Designing an antibody Fv against the S1 motif domain of ribosomal protein bS1

Our target is the S1 motif domain of small ribosomal subunit protein bS1 from Rhodopseudomonas palustris.

Target sequence: NEKVFGVIFNQVKGGFTVDLDGAVAFLPRSQVDIRPIRDVAPLMNNSQPFQILKMDRRRGNIVVSRR

Starting Fv, with heavy chain (HC) and light chain (LC) each numbered sequentially: VH: EVQLVESGGGLVRPGRSLRLSCTVSGFTSGFGFLSWVRQAPGKGLEWISFIRKFRSDVTKEYAASVKGRFTISRDDSKNIAYLQMNSLKTEDTAVYYCTRPLVTFSGERLIISFAVWGQGTTVTVSS VL: DIQMTQSPSSLSASVGDRVTITCRTSQDISDGVAWYQQKPGKAPKLLIFDADMLGTGVPSRFSGSGSGTVFTLTISSLQPEDFAAYYCQQSYGYRLTFGQGTRLEIK

Here is the predicted structure of the unmutated complex.
């Protein structure tokens, strides 16, 4: 699974959405950091590296990690 | 302020082909995900197809009513999506809308709603 | 394909009325419902996504609720501009589907 750059832009149930240059991926809350993070605002709207954990080609689902 | 403009509609005979275009502008990130939705005269909305591209991975889906006859594609260099409609039937008569989805998640499941719509282009299939 | 059945199919109401439109699904789709408004000759407009989230610029008199197999759109006090067609939509399945629509007319 490869590294990609993306921008966290919304909070959803169980995690966050990440814009991967037009494709939208899911970032589970447990995958933000190895430790629980109380305030995610500093992480939002900035380009950051992520690792792709899963990609479902038929549904187009992409799951990423920041850990 | 994403804008979508459809073109290519017209009058065609059954069994013929037509290609619709959707020109996309005003986006703040890549040209990712587009869909076609149609509405026959006096009828409800019917989703037709979507295309999603991420790097070399392309995901396409089609409604059962058009699978095997319609093909969705895109030209990223021109920011245009296409709907190739072959073997047209009178039942394909409709206004065709290009849409750009709003994407969210429920767990890991991608959830799609249609936030941006073009004005539509009319296709009439008649003998 | 996941079937979505709206009720009622049509409805007459007066300005100021509270209106509820129901969408029932053939299987559990969690929160995966959107609602659209469409006026004659115009493209649909997204009202609600994720069952209960307001779309951009949508007045607060619109609200959505439900999960699983039953979802509702509520307009708390009808305005003249609310007389339109309304559609629900799911994206839980591989193929997306809309409800058959509800026409809301002036009484």
């Amino acid at each position: 699974n490869e590294k990609v750059f993306g921008v966290i832009f919304n909070q959803v149930k169980g995690g966050f959405t990440v814009d991967l240059d037009g494709a939208v991926a899911f970032l589970p809350r447990s995958q933000v950091d190895i430790r629980p993070i109380r305030d995610v605002a500093p992480l939002m709207n900035n380009s950051q590296p992520f690792q792709i954990l899963k990609m479902d080609r038929r549904r187009g689902n992409i799951v990423v990690s920041r850990r | 302020e994403v804008q979508l403009v459809e073109s290519g509609g017209g009058l065609v005979r059954p069994g013929r082909s037509l290609r619709l275009s959707c020109t996309v502008s005003g986006f703040t990130s890549g040209f990712g995900f587009l869909s076609w939705v149609r509405q026959a005269p006096g009828k409800g909305l019917e989703w037709i197809s979507f295309i999603r591209k991420f790097r070399s991975d392309v995901t396409k889906e089609y409604a059962a009513s058009v699978k095997g006859r319609f093909t969705i594609s895109r030209d990223d260099s021109k920011n245009i999506a296409y709907l190739q409609m072959n073997s047209l039937k009178t039942e394909d008569t409709a206004v065709y809308y290009c849409t750009r989805p709003l994407v969210t998640f429920s767990g890991e499941r991608l959830i799609i709603s249609f936030a941006v719509w073009g004005q539509g282009t009319t296709v009439t299939v008649s003998s | 394909d996941i079937q979505m059945t709206q009720s009622p199919s049509s409805l007459s109401a007066s300005v100021g009325d509270r209106v509820t439109i129901t969408c029932r699904t053939s299987q559990d789709i969690s929160d995966g419902v959107a609602w659209y408004q469409q006026k004659p000759g115009k493209a649909p407009k997204l009202l609600i996504f994720d069952a209960d989230m307001l779309g951009t610029g949508v007045p607060s008199r619109f609200s959505g609720s439900g999960s699983g197999t039953v979802f509702t759109l509520t307009i708390s006090s009808l305005q003249p501009e609310d007389f339109a067609a309304y559609y629900c939509q799911q994206s839980y399945g591989y193929r997306l589907t809309f409800g058959q629509g509800t026409r809301l007319e002036i009484k």

All the structures and effects we discuss come from computation, not from experiment.

We begin with HC Leu110→Phe, in CDR-H3, which is predicted to weaken binding. The leucine rests against the target's Asn61 and makes a backbone hydrogen bond to it. Phenylalanine keeps the packing but loses the bond, perhaps because the bulkier ring nudges the loop out of place. The starting Fv remains our working design.

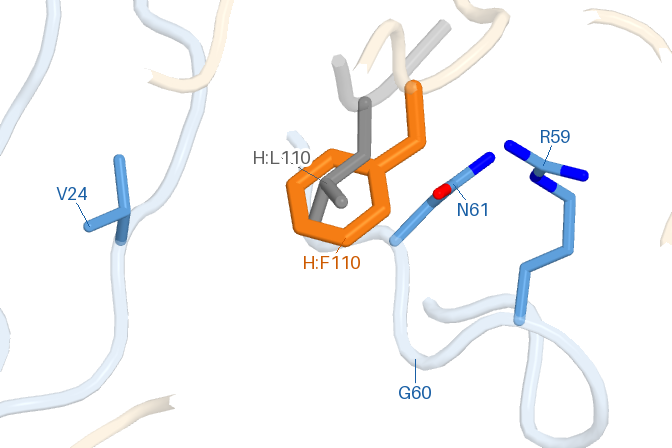
HC Leu110→Phe near the target's Gly60 and Asn61, with the old side chain gray, the new one orange and target residues blue. Dashes in these pictures mark polar contacts in a single prediction; a bond that most other predictions lack is treated as absent in the text.

It seems that HC Gly32→Asp/LC Tyr92→Asp is inconsequential for predicted binding. In CDR-H1, HC Asp32 packs against the target's Gly22 and Ala23, where glycine hardly reached. In CDR-L3, LC Asp92 trades a backbone hydrogen bond to target Arg59 for a salt bridge. Other contacts come and go, so gains and losses may cancel. We keep neither substitution.

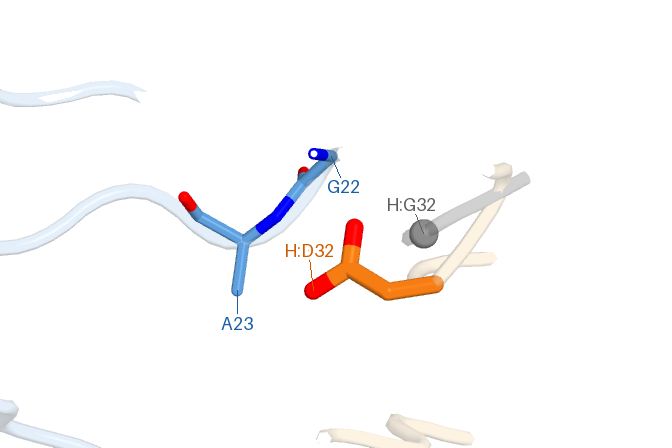
HC Gly32→Asp beside the target's Gly22 and Ala23.

In the HC Phe54→Arg/LC Asp31→Leu variant, modelled binding is far weaker than in the working design, and no reliable complex emerges. HC Phe54, in CDR-H2, had nestled among the target's Leu20, Ala23, Ile52, Met55 and Ile62, while LC Asp31, in CDR-L1, paired with target Lys13. Putting a charge in a hydrophobic patch and removing a salt bridge could each be costly; we cannot divide the blame.

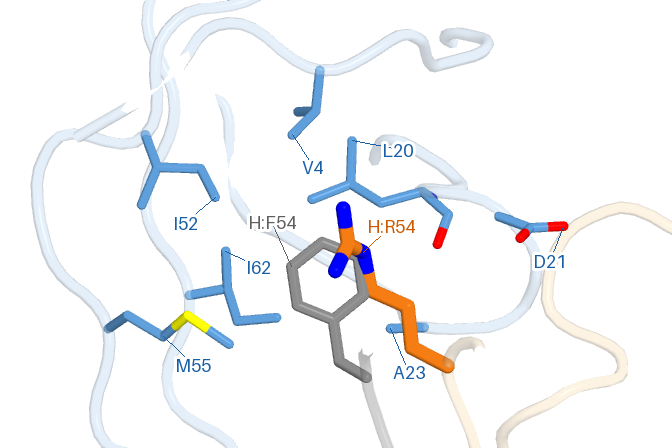
HC Phe54→Arg with the target's Leu20, Ala23, Ile52, Met55 and Ile62.

Once HC Asp57→Thr is introduced in CDR-H2, the predicted interaction stays about the same. The salt bridge to target Arg57 goes, and threonine only grazes that residue and Met55. New hydrogen bonds to the backbone of the target's Val24 and Lys13 may compensate. We stay with aspartate.

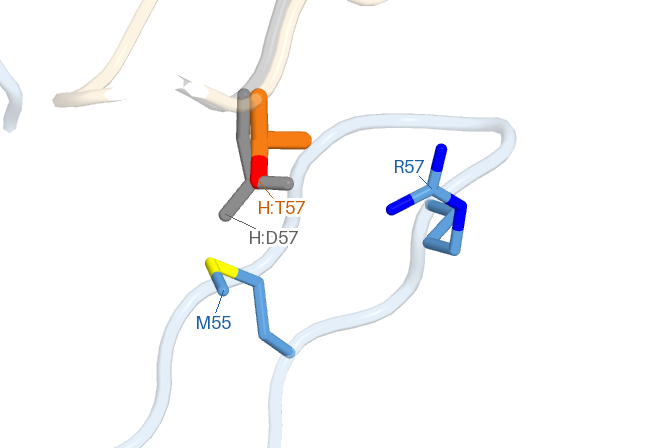
HC Asp57→Thr next to the target's Met55 and Arg57.

Next, HC Phe54→Trp is predicted to strengthen binding. Tryptophan covers the same hydrophobic patch as phenylalanine and adds a hydrogen bond to the backbone of target Leu20. Its indole offers both a broad nonpolar face and an NH donor, which plausibly outweighs the loss of CDR-H1 hydrogen bonds to the target's Asp19 and Asp21. This becomes the working design.

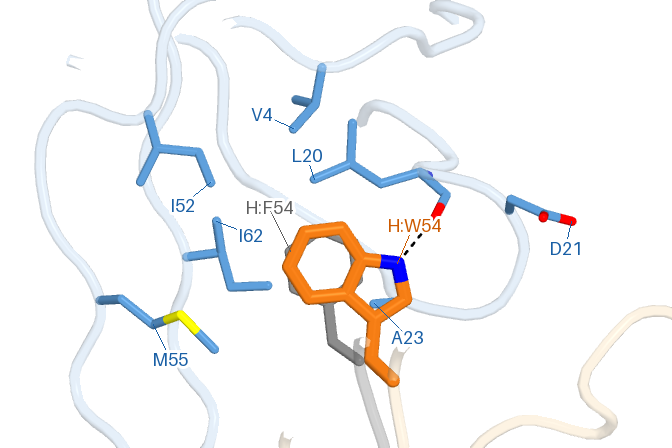
HC Phe54→Trp amid the target's Leu20, Ala23, Ile52, Met55 and Ile62.

It seems that LC Ser91→Ile/Tyr94→Leu, placed in CDR-L3 of the working design, is highly unfavorable to predicted binding. LC Tyr94 had lain against the target's Arg58 and Arg59, and LC Ser91 just brushed Arg59. Neither replacement holds a lasting contact, and HC Thr59 also lets go of target Arg57 and Arg58. The pair appears to unsettle the grip on this arginine loop, so we leave it behind.

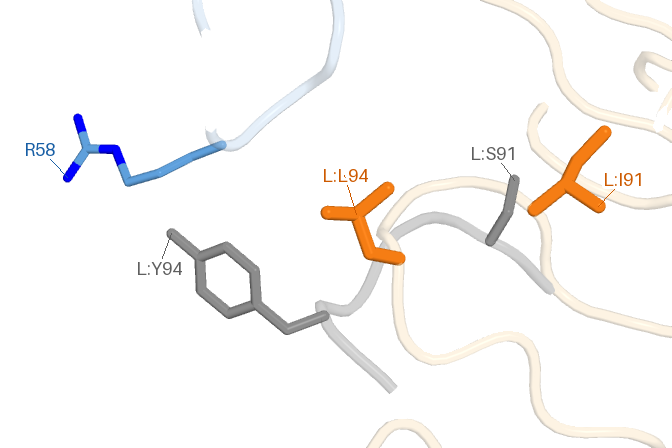
LC Ser91→Ile/Tyr94→Leu near target Arg58, with the earlier binder superimposed on the variant's pose.

In the HC Ser56→Asp/Phe105→Tyr variant, computed binding is stronger than in the working design. HC position 56, in CDR-H2, makes no stable contact either way. In CDR-H3, tyrosine preserves the ring's packing against the target's Val24, Ala25 and Phe26, reaches Asn61, and hydrogen-bonds to the backbone of Val24 and Ile62. The added hydroxyl is a tempting explanation, though it is not tested alone. Both substitutions are carried forward.

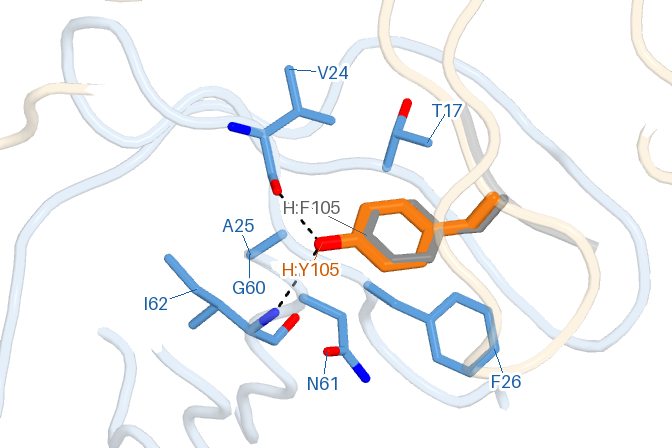
HC Phe105→Tyr with the target's Val24, Ala25, Phe26, Asn61 and Ile62.

Once HC Tyr105→Leu/LC Tyr94→Asn is introduced, the predicted interaction weakens sharply, and the Fv has no trustworthy placement. Two rings disappear together, one from the target's Val24 to Phe26 strand and one from its Arg58 and Arg59. Either loss could matter, and the working design stands.

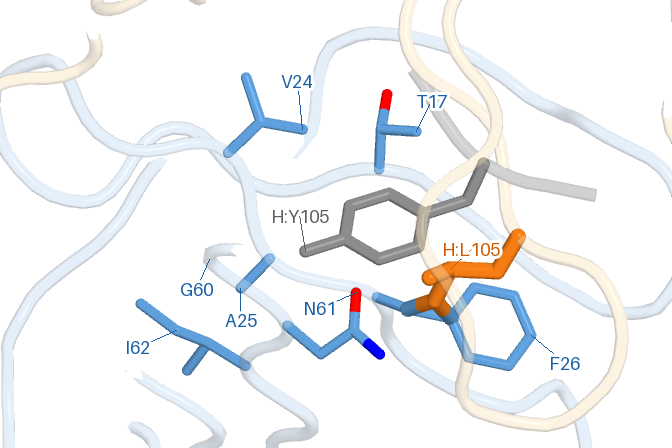
HC Tyr105→Leu by the target's Val24, Phe26 and Ile62.

HC Tyr105→Gln, on its own, is predicted to weaken binding greatly. Again there is no dependable pose to inspect. Glutamine can form hydrogen bonds, but it lacks the flat ring that lay against the target strand, which suggests that polarity alone is not enough here. Tyrosine stays.

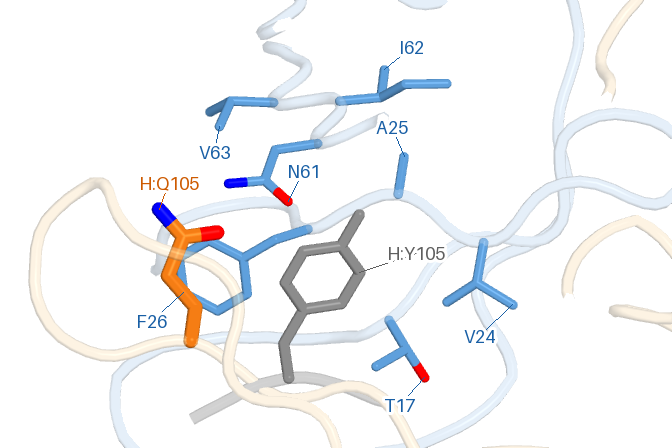
HC Tyr105→Gln facing the target's Val24, Ala25, Phe26 and Ile62.

It seems that HC Phe31→Lys/Gly107→Asn is favorable to predicted binding. HC position 31, in CDR-H1, has no persistent target contact before or after. HC Asn107, in CDR-H3, makes the same main-chain hydrogen bond to target Lys13 that glycine did. The contacts do not explain the gain, but both substitutions join the working design.

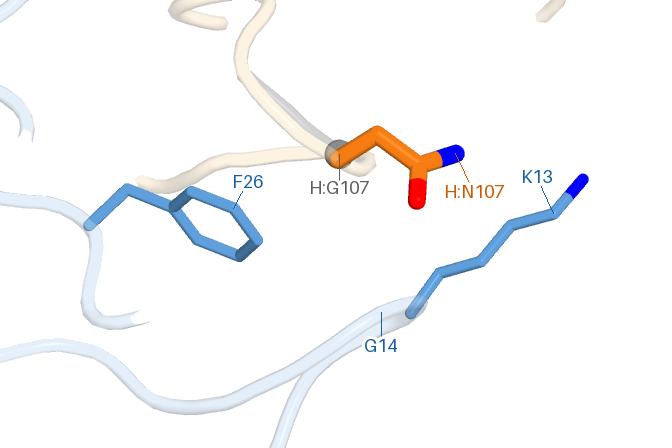
HC Gly107→Asn near the target's Lys13, Gly14 and Phe26.

In the HC Arg55→Leu/Leu110→Phe variant, modelled binding is much weaker than in the working design. CDR-H2 loses the arginine's salt bridge to target Glu2 and its packing against Val4. HC Phe110 touches more of the target than leucine did, adding Ala25, Phe26 and Ile62, but the pose shifts and HC Tyr105 loses its hold on target Val24. So a residue can gain contacts while the design suffers. We discard the pair.

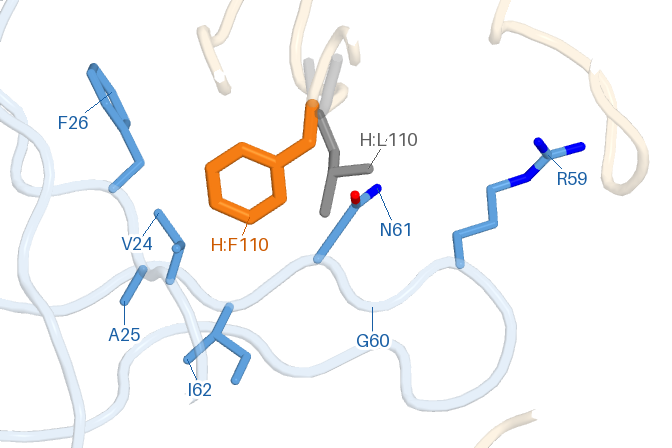
HC Leu110→Phe among the target's Ala25, Phe26, Gly60, Asn61 and Ile62.

Once LC Gly93→Ser/Tyr94→Thr is introduced, the predicted interaction persists essentially unaltered. Serine, like glycine, only skims target Arg59, while threonine still packs against Arg59 but gives up Arg58. A ring at LC position 94 thus looks dispensable, at least in this pairing. The working design is unchanged.

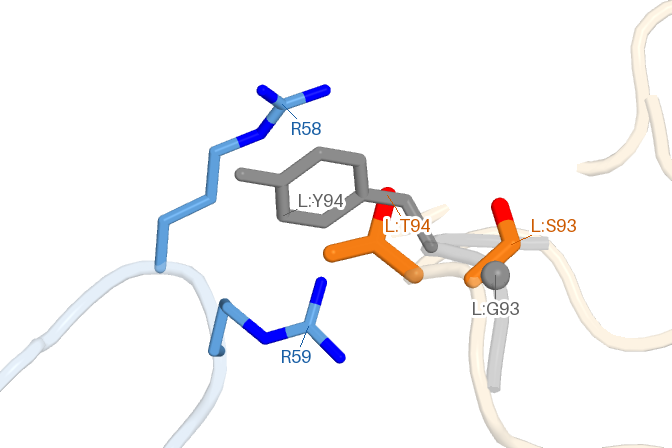
LC Gly93→Ser/Tyr94→Thr alongside the target's Arg58 and Arg59.

HC Thr104→Leu, in CDR-H3, is expected to weaken binding. Threonine lightly touches the target's Val12 and Thr17, and leucine is just as marginal against Asn10 and Val12. The larger side chain finds no real packing, though these faint contacts hardly account for the decline. We retain threonine.

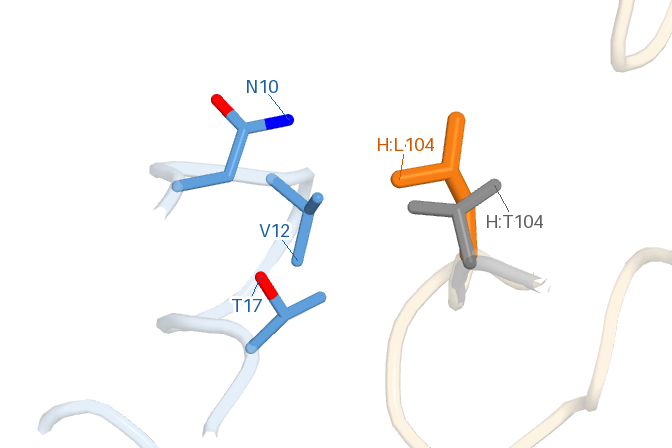
HC Thr104→Leu near the target's Asn10, Val12 and Thr17.

It seems that HC Tyr105→Leu/LC Tyr92→His is strongly unfavorable to predicted binding. No convincing pose results, so we cannot tell whether histidine would keep the backbone hydrogen bond from LC Tyr92 to target Arg59. Given the glutamine result, losing the ring at HC position 105 is a likely contributor. Neither substitution is adopted.

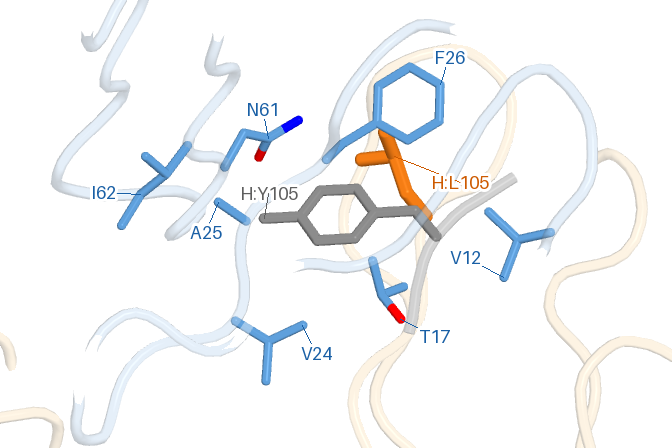
HC Tyr105→Leu near the target's Val24, Phe26 and Ile62, with the variant overlaid on the earlier design's pose.

In the HC Tyr105→Ile variant, computed binding is far weaker than in the working design. Isoleucine still packs against the target's Val24 and Phe26, but both of tyrosine's hydrogen bonds vanish. Neighboring HC Asn107 and Glu108 lose their backbone bonds to target Lys13 and Asn61, and HC Arg109 comes close to the like-charged target Arg59. We infer that the ring helps seat the whole loop, and we keep it.

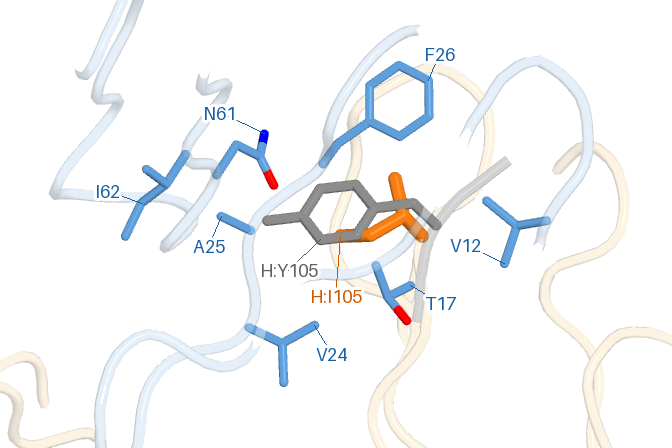
HC Tyr105→Ile against the target's Val24 and Phe26.

The best design overall therefore carries HC Phe31→Lys/Phe54→Trp/Ser56→Asp/Phe105→Tyr/Gly107→Asn, with the LC unchanged. Its interface is modelled with confidence, and it is predicted to bind far better than the starting Fv.

Final sequence: VH: EVQLVESGGGLVRPGRSLRLSCTVSGFTSGKGFLSWVRQAPGKGLEWISFIRKWRDDVTKEYAASVKGRFTISRDDSKNIAYLQMNSLKTEDTAVYYCTRPLVTYSNERLIISFAVWGQGTTVTVSS VL: DIQMTQSPSSLSASVGDRVTITCRTSQDISDGVAWYQQKPGKAPKLLIFDADMLGTGVPSRFSGSGSGTVFTLTISSLQPEDFAAYYCQQSYGYRLTFGQGTRLEIK

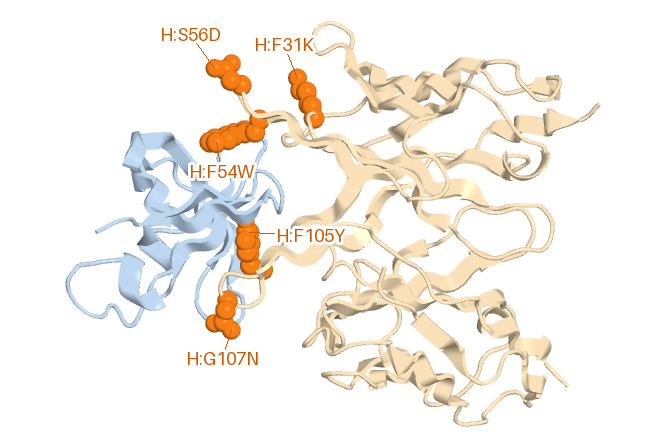
The whole final complex, with the target pale blue, the binder pale orange and side chains that differ from the start as orange spheres.

So what does this target want? The predictions favor two aromatic anchors that also hydrogen-bond to its backbone: tryptophan at HC 54, on the hydrophobic patch around target Leu20 and Ile62, and tyrosine at HC 105, against target Val24 to Phe26. Leucine suits HC 110, beside target Gly60 and Asn61.

Around these anchors, the model pairs opposite charges: HC Arg55 with target Glu2, HC Glu108 with target Lys54, and HC Asp57 and Glu61 with target Arg57 and Arg58, although the HC Asp57 bridge appears replaceable. HC Arg52 and Thr59 and LC Tyr92 hold the backbone of the target's arginine loop, while LC Tyr94 packs against it.

The predictions argue against glutamine or aliphatic side chains at HC 105, phenylalanine at HC 110 and leucine at HC 104. Arginine at HC 54, leucine at HC 55 and aliphatic residues at LC 91 and 94 also call for caution, although we have seen those only in combination.